Student: A phenylalanine on one of the target's strands lies against the nanobody's framework. The target is a SET domain-containing protein-lysine N-methyltransferase from Planctomycetia: MASMRDVDDEDTGRRRSGTERRQKPRRRRTGAGDERPTRGARDKSVRIGATRVGKGVFARRRYPAEAVIGEIEGQIIDDPHYGSDYCMSIEDGRTLEPAAPFRYVNHSCEPNCEFDFFDLPDAGQTDTRRRVFLIALREIKPGEELTIDYNWAAASAIACRCQSPSCRGWIVDPGQLDALMARLAVLPSHDR

The starting nanobody is: EVQLVESGGGVVQPGGSLRLSCAASGFTFSDYHMHWVRQAPGKGPEWVSSIFAYPDITLYADSVKGRFTISRDNSKNTLYLQMNSLRPEDTALYYCARTKRLFRSSEDLLRGLDYSSQGTLVTVSS

Predicted complex (target, then binder):
């Protein structure tokens, strides 16, 4: 169990923007006030691999429906002006800038995962600590790509290439699709 | 048919150690998140620790962090809680529980439990 933790791919592949990122090898360690699980060799949960649309995240093992696949680590940002190609709302007004590997989880209009939260009580602290997890929506077989619905606002929507049978055509919150379609109807075709 | 049977409780002095076990049967143990919950005399239930079905992510209440270690052995369908540096406030009836889904908070988890098992009593007295 004290073997080397070389279970995640280095963040050395292409990013969605086409810019390759290089990083020194590092070991993530949390502070003294929060205990992260120690992973054994059987807990190698995912790998980063190629997809039609760039990097993606793939299951290395079977996950039953509702399983926790892993914690989505990263930087919590309390800045309403913050944005990036990878950031995600954590539903309390803050934004998560996710770290590898889960920063590379792609969108699908028919996703097999979602993210969800666990709010740790934190006696003597001023803030609730929110932990973010990737959850299987159904049984996932080894080798399947892991996907979520990004649920972007209509103002941030882009064309969707997930190729799901029920694809909405856009990476957008389904509840904002009508607003998006109305906006697009008044724009020149080159702005879509 | 679902059974969770706790054992390993007892009386110890402050600073002592105990290891609790929870034997599970009647379901696919490896598919379920497992939890320890305790109830001190005259108090409501308190979440202690959780271990996920996959991967082995563990969570701890602040009151036990650094002293308790949750673990599981899927080949024996058994959940464990190693309790070190025990304090009088750890005195409680300890229960294990399972969930299929992740709840958003310990409060939500506690509301969903049925408390049908007998539990195992831990008494820490000076």
């Amino acid at each position: 169990m004290a073997s080397m933790r070389d279970v995640d791919d280095e963040d050395t592949g292409r990013r969605r923007s086409g810019t390759e990122r290089r990083q020194k090898p590092r070991r993530r360690r949390t502070g003294a006030g929060d205990e992260r699980p120690t992973r054994g060799a059987r807990d190698k949960s995912v790998r980063i691999g190629a997809t039609r649309v760039g990097k993606g995240v793939f299951a290395r093992r079977r996950y039953p429906a509702e399983a926790v696949i892993g914690e989505i680590e990263g930087q919590i940002i309390d800045d309403p002006h913050y944005g990036s190609d990878y950031c995600m709302s954590i539903e309390d007004g803050r934004t998560l800038e996710p770290a590898a590997p889960f920063r590379y989880v792609n969108h699908s209009c028919e996703p097999n995962c979602e993210f969800d939260f666990f709010d740790l009580p934190d006696a003597g602290q001023t803030d609730t600590r929110r932990r973010v997890f990737l959850i299987a929506l159904r049984e996932i077989k080894p080798g399947e790509e892991l996907t979520i619905d990004y649920n972007w606002a209509a103002a941030s929507a882009i064309a969707c290439r997930c190729q799901s049978p029920s694809c909405r055509g856009w990476i957008v919150d389904p509840g904002q699709l009508d607003a998006l379609m109305a906006r697009l109807a008044v724009l020149p075709s080159h702005d879509r | 048919e679902v059974q969770l049977v706790e054992s390993g409780g007892g009386v110890v002095q402050p600073g002592g150690s105990l290891r609790l076990s929870c034997a599970a049967s009647g379901f696919t143990f490896s598919d379920y998140h497992m939890h320890w919950v305790r109830q001190a005399p005259g108090k409501g239930p308190e979440w202690v620790s959780s271990i996920f079905a996959y991967p082995d992510i563990t969570l701890y209440a602040d009151s036990v962090k650094g002293r308790f270690t949750i673990s599981r052995d899927n080949s024996k369908n058994t959940l464990y809680l190693q309790m070190n540096s025990l304090r009088p406030e750890d005195t409680a009836l300890y229960y294990c529980a399972r969930t299929k889904r992740l709840f958003r908070s310990s409060e939500d988890l506690l509301r969903g439990l049925d408390y049908s098992s007998q539990g195992t009593l831990v008494t820490v007295s000076s």

Tutor: All structures and outcomes here are computed predictions, with no experiment to confirm them. Numbering runs sequentially along each chain, without an antibody scheme, making that target residue Phe118.

Student: Replacements are always in the binder, and each trial is compared with the template, the best design so far. What does p.Arg104Pro do? The arginine forms salt bridges with target Glu91 and Asp116, rests on Phe117 and shares a backbone hydrogen bond with Asp119.

Tutor: The prediction is essentially unchanged, and the template stays. The pose shifts and proline only grazes target Phe118. The contacts don't explain why losing so much costs so little.

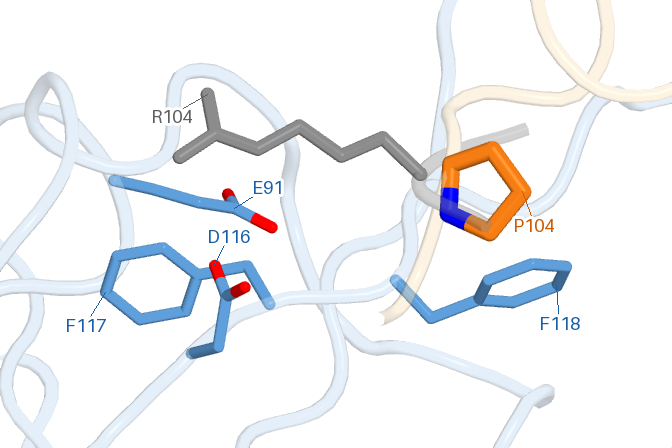
The p.Arg104Pro site, with the old side chain gray, the new one orange, and target Glu91, Asp116, Phe117 and Phe118 blue. The close-ups each come from a single predicted structure, whose polar contacts are dashed; the text counts only contacts that most of the models share.

Student: And p.Asp56Glu, p.Lys100Arg and p.Arg101His together? Asp56 has no steady partner, Lys100 brushes target Ala65 and Glu66, and Arg101 holds Glu66 by a salt bridge and a backbone hydrogen bond.

Tutor: A predicted loss, with no reliable pose. Shorter, mostly neutral histidine may forfeit the salt bridge, but this trial cannot separate the replacements.

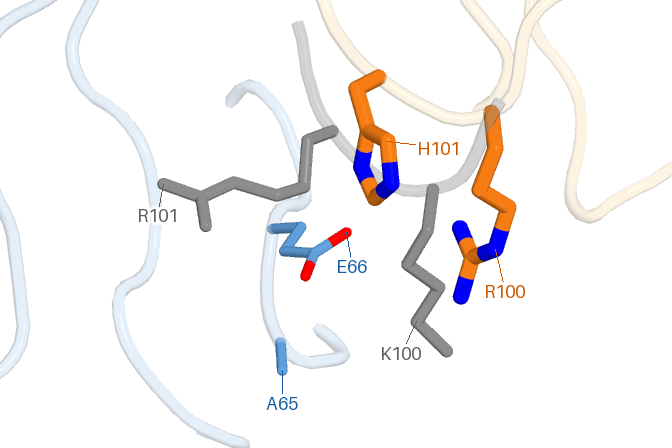
The p.Arg101His and p.Lys100Arg sites beside target Ala65 and Glu66.

Student: What about p.Pro55Ala? The proline sits against target Gly70.

Tutor: This gives a predicted gain and becomes the template. Alanine only skims target Val68, Ile69 and Gly70, but the pose shifts: binder Tyr54, Ile57 and Leu102 now reach target Ala67, Glu71 and Asp116, respectively. Removing the rigid ring may let the loop settle.

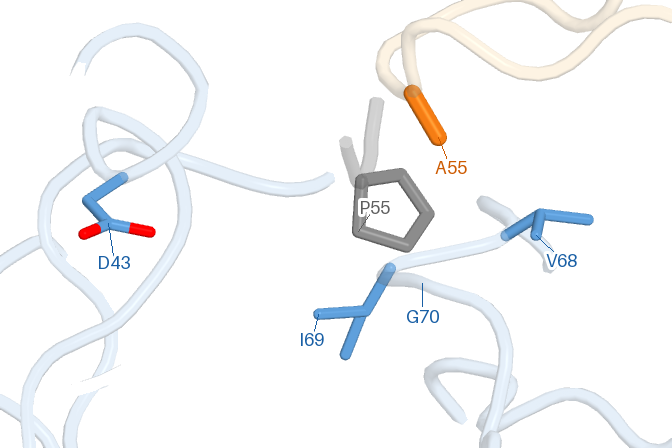
The p.Pro55Ala site near target Val68, Ile69 and Gly70.

Student: How about p.Tyr32Asn, p.Ser105Tyr and p.Asp108His? Only Ser105 touches the target, lightly, at Phe118 and Asp119.

Tutor: The predicted loss is large. None of the new residues finds a steady partner, and the pose moves. Binder Ile57 loses target Glu71, binder Leu102 loses target Asp116, and binder Arg104 loses its backbone bond, suggesting indirect damage.

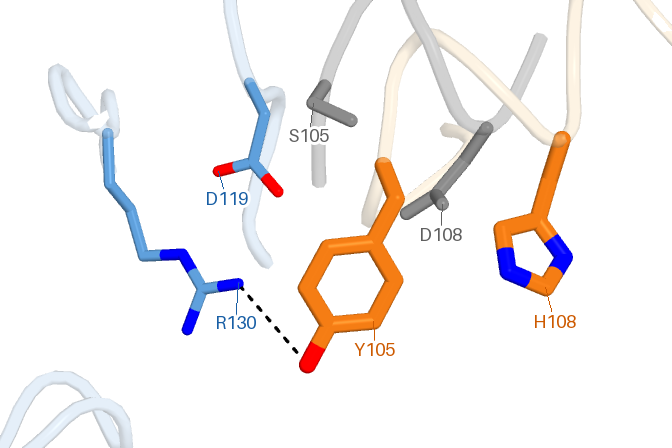
The p.Ser105Tyr and p.Asp108His sites near target Asp119 and Arg130, with the old binder overlaid on the new pose.

Student: And p.Tyr54Asp? The ring lies against target Arg61, Tyr63, Pro64 and Ala67.

Tutor: It brings a predicted loss. Aspartate forms a salt bridge with target Arg61 in a shifted pose, but that apparently cannot replace the ring's broad packing.

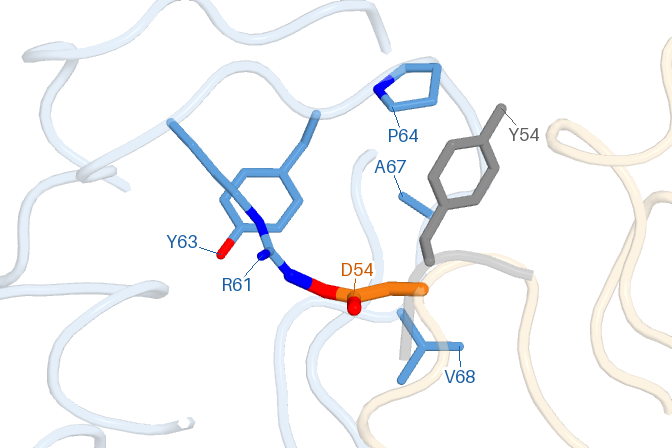
The p.Tyr54Asp site among target Arg61, Tyr63, Pro64 and Ala67.

Student: What does p.Lys100Arg do alone? The lysine just reaches target Glu66.

Tutor: The prediction holds level, so it isn't kept. Arginine preserves the charge and merely brushes target Ala65 and Glu66. The earlier loss therefore more likely involves binder position 56 or 101.

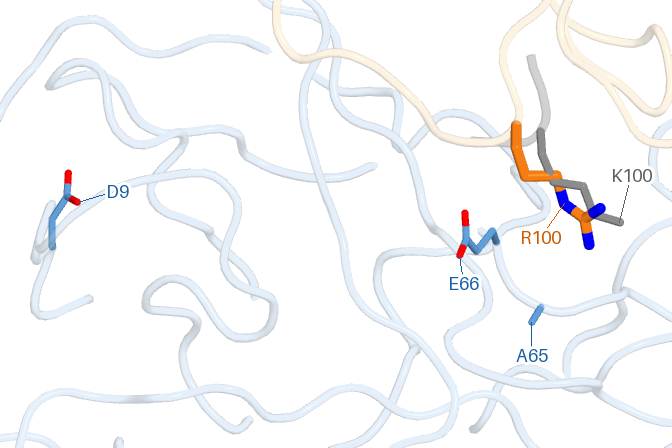
The p.Lys100Arg site beside target Ala65 and Glu66.

Student: What of p.Phe52Tyr, p.Leu102Val and p.Ser105Met? Phe52 covers target Val68 and Phe133; Leu102 meets target Asp116, Phe118, Phe133 and Ile135; Ser105 grazes target Phe118 and Asp119.

Tutor: A large predicted loss follows, leaving no dependable pose. An added hydroxyl and a shorter side chain could both spoil the fit to this largely hydrophobic patch, though the blame can't be assigned.

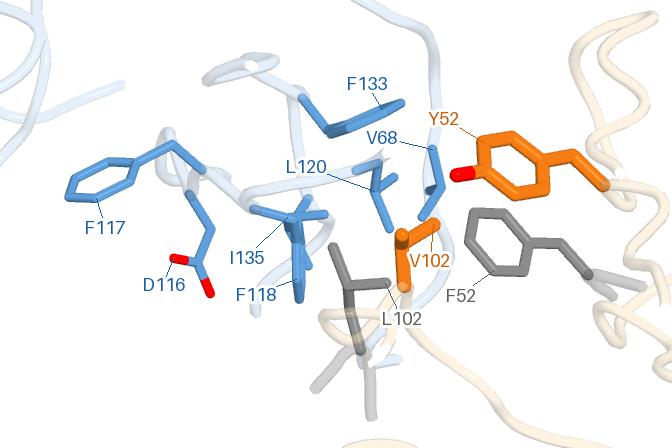
The p.Leu102Val and p.Phe52Tyr sites with target Val68, Phe118, Phe133 and Ile135.

Student: And p.Tyr54Met, p.Arg104Leu and p.Leu109Arg? Tyr54 covers the patch around target Tyr63, Arg104 pairs with target Glu91 and Asp116, and Leu109 has no steady contact.

Tutor: Together they produce a large predicted loss, and the pose is too uncertain to read. Giving up both an aromatic ring and salt bridges may contribute, as may the new charge.

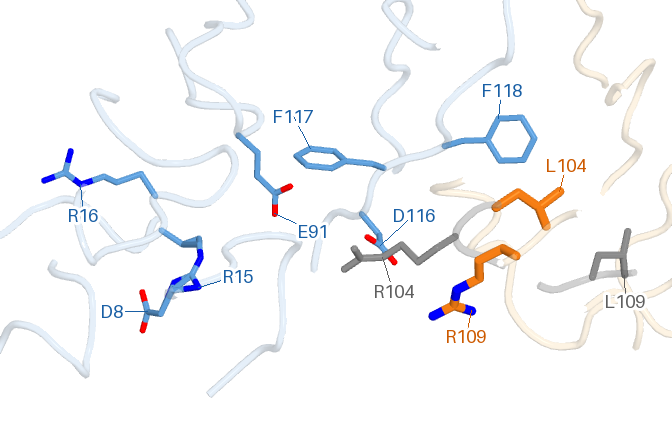
The p.Arg104Leu and p.Leu109Arg sites with target Glu91, Asp116, Phe117 and Phe118.

Student: What about p.Thr99Tyr? The threonine makes no lasting target contact.

Tutor: The result is a large predicted loss. Tyrosine finds no partner either, but the pose shifts and binder Leu102 leaves target Asp116. Perhaps the bulk distorts the base of the binder's long loop.

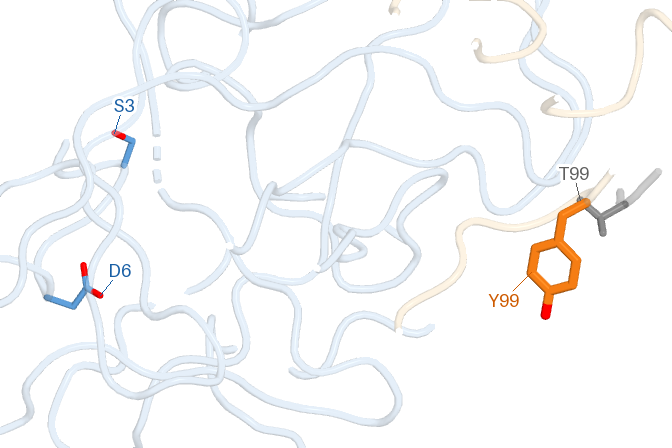
The p.Thr99Tyr site with target Ser3 and Asp6.

Student: How do p.Phe52Ile, p.Leu113Phe and p.Asp114Arg fare? Phe52 rests on target Val68 and Phe133; the others lack steady partners.

Tutor: They give a predicted loss. Ile52 keeps target Val68 but loses Phe133, while binder Phe113 and, faintly, Arg114 reach target Arg5. New contacts near the target's N-terminus seemingly don't compensate for thinner central packing.

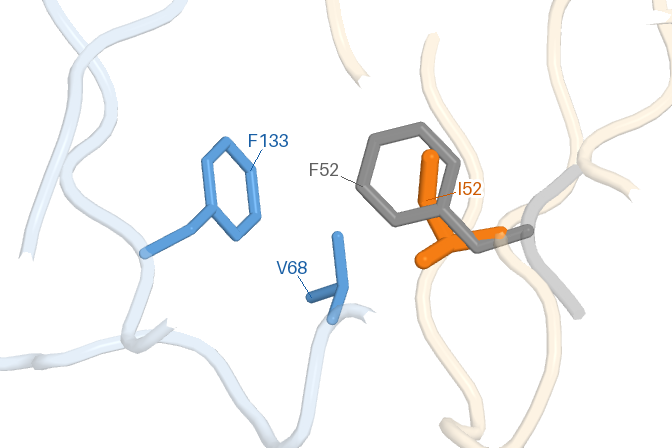
The p.Phe52Ile site against target Val68 and Phe133.

Student: And p.Leu109Ile, where the leucine has no steady contact?

Tutor: No appreciable change is predicted, and the template stands. Isoleucine meets target Phe118, and binder Ala55 settles onto target Val68, so extra contacts need not mean a gain.

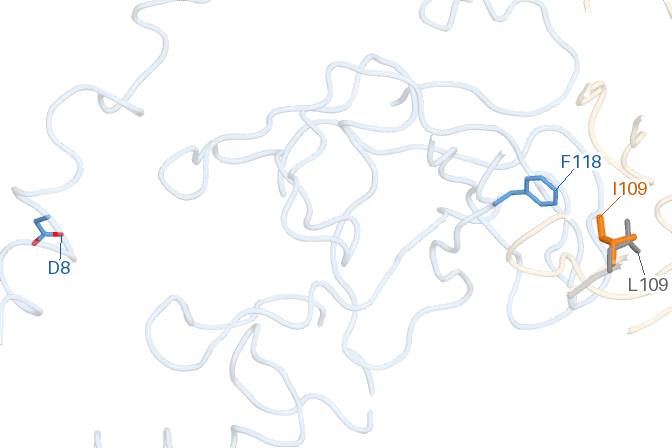
The p.Leu109Ile site with target Asp8 and Phe118.

Student: What about p.Lys100Arg, p.Ser106Thr and p.Leu113Ile? Lys100 skims target Glu66, Ser106 sits on target Pro121, and Leu113 has no regular partner.

Tutor: A large predicted gain makes this the template. Thr106 touches both target Phe118 and Pro121, and binder Leu102 adds target Phe117. Arg100 only brushes target Pro64, Ala65 and Glu66, while Ile113 stays unengaged. Threonine's extra methyl plausibly suits the nonpolar surface, and p.Lys100Arg alone is neutral, but nothing isolates the threonine's contribution.

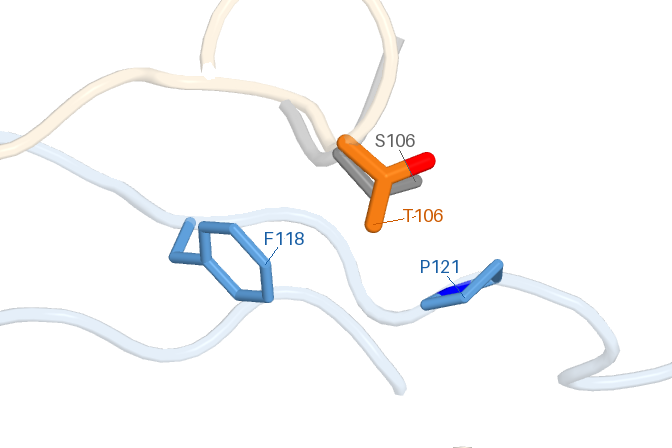
The p.Ser106Thr site beside target Phe118 and Pro121.

Student: And p.Tyr54Gln, p.Ala55Gln and p.Arg104Phe? Tyr54 lies on target Tyr63, Pro64 and Ala67, Ala55 on target Val68, and Arg104 bridges to target Glu91 and Asp116.

Tutor: That is a large predicted loss. Both glutamines hydrogen-bond to target Arg61, with Gln55 also bonding to target Tyr63 and Ile69. Phe104 keeps the backbone bond to target Asp119 without the salt bridges, and packing thins elsewhere. The new polar bonds may not repay the cost of shedding water.

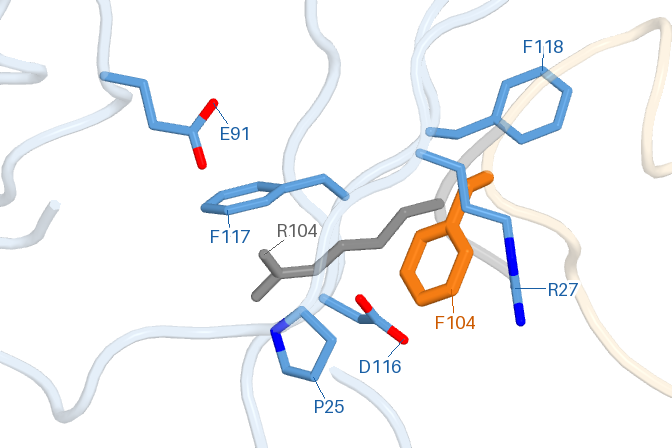
The p.Arg104Phe site with target Glu91, Asp116, Phe117 and Phe118.

Student: What does p.Leu110Ile do? This leucine has no stable target contact.

Tutor: The prediction barely moves, so leucine stays. Isoleucine is similarly unengaged, which probably explains it.

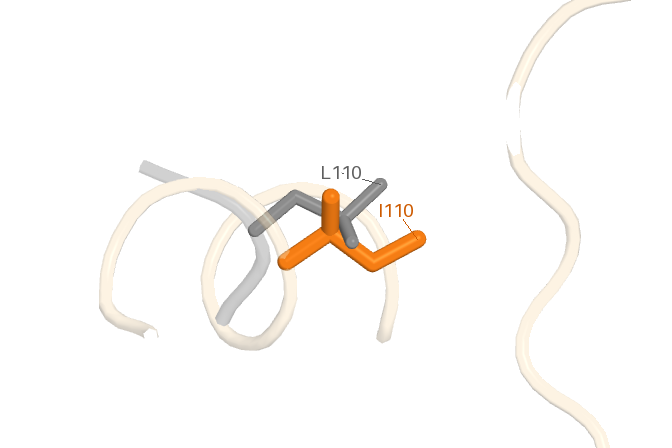
The p.Leu110Ile site, with no target residue near enough to draw.

Student: And p.Leu59Val? The leucine spans target Phe118 and Leu120.

Tutor: A loss is predicted. Valine retains target Phe118 but not Leu120, presumably because it is too short.

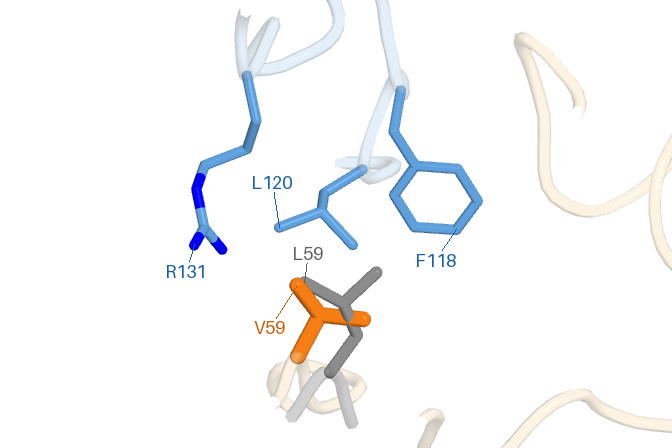
The p.Leu59Val site near target Phe118, Leu120 and Arg131.

Student: Which design is best overall?

Tutor: The template carrying p.Pro55Ala, p.Lys100Arg, p.Ser106Thr and p.Leu113Ile, a large predicted gain over the start with a confidently modelled interface: EVQLVESGGGVVQPGGSLRLSCAASGFTFSDYHMHWVRQAPGKGPEWVSSIFAYADITLYADSVKGRFTISRDNSKNTLYLQMNSLRPEDTALYYCARTRRLFRSTEDLLRGIDYSSQGTLVTVSS

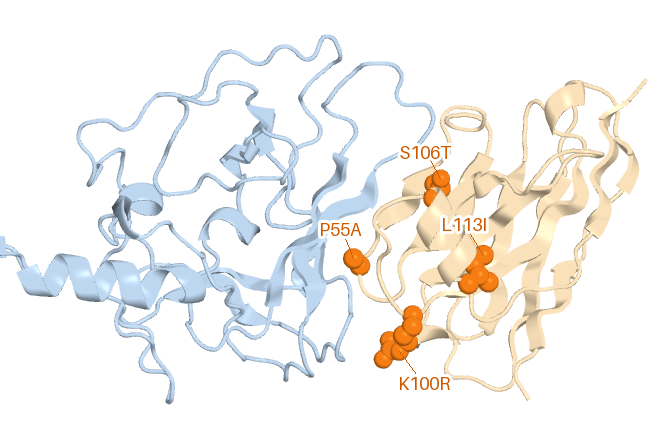
The final complex, target pale blue and binder pale orange, with side chains that differ from the start as orange spheres.

Student: So what does this target want?

Tutor: The predictions favor broad hydrophobic coverage. Binder Phe52, Ile57 and Leu102 gather around target Phe133, while binder Trp47, Leu59, Thr106 and Leu109 surround target Phe118. In the binder, single replacements support aromatic Tyr54 over aspartate, small Ala55 over proline and longer Leu59 over valine. Support for Phe52, Leu102 and Thr106 comes from combined trials.

Binder Arg101 and Arg104 complement the target's acidic residues, though proline's neutral result suggests the salt bridges at 104 are dispensable. The predictions disfavor tyrosine's bulk at binder position 99, shortening the hydrophobic side chains that reach the target, and trading aromatic packing for polar bonds.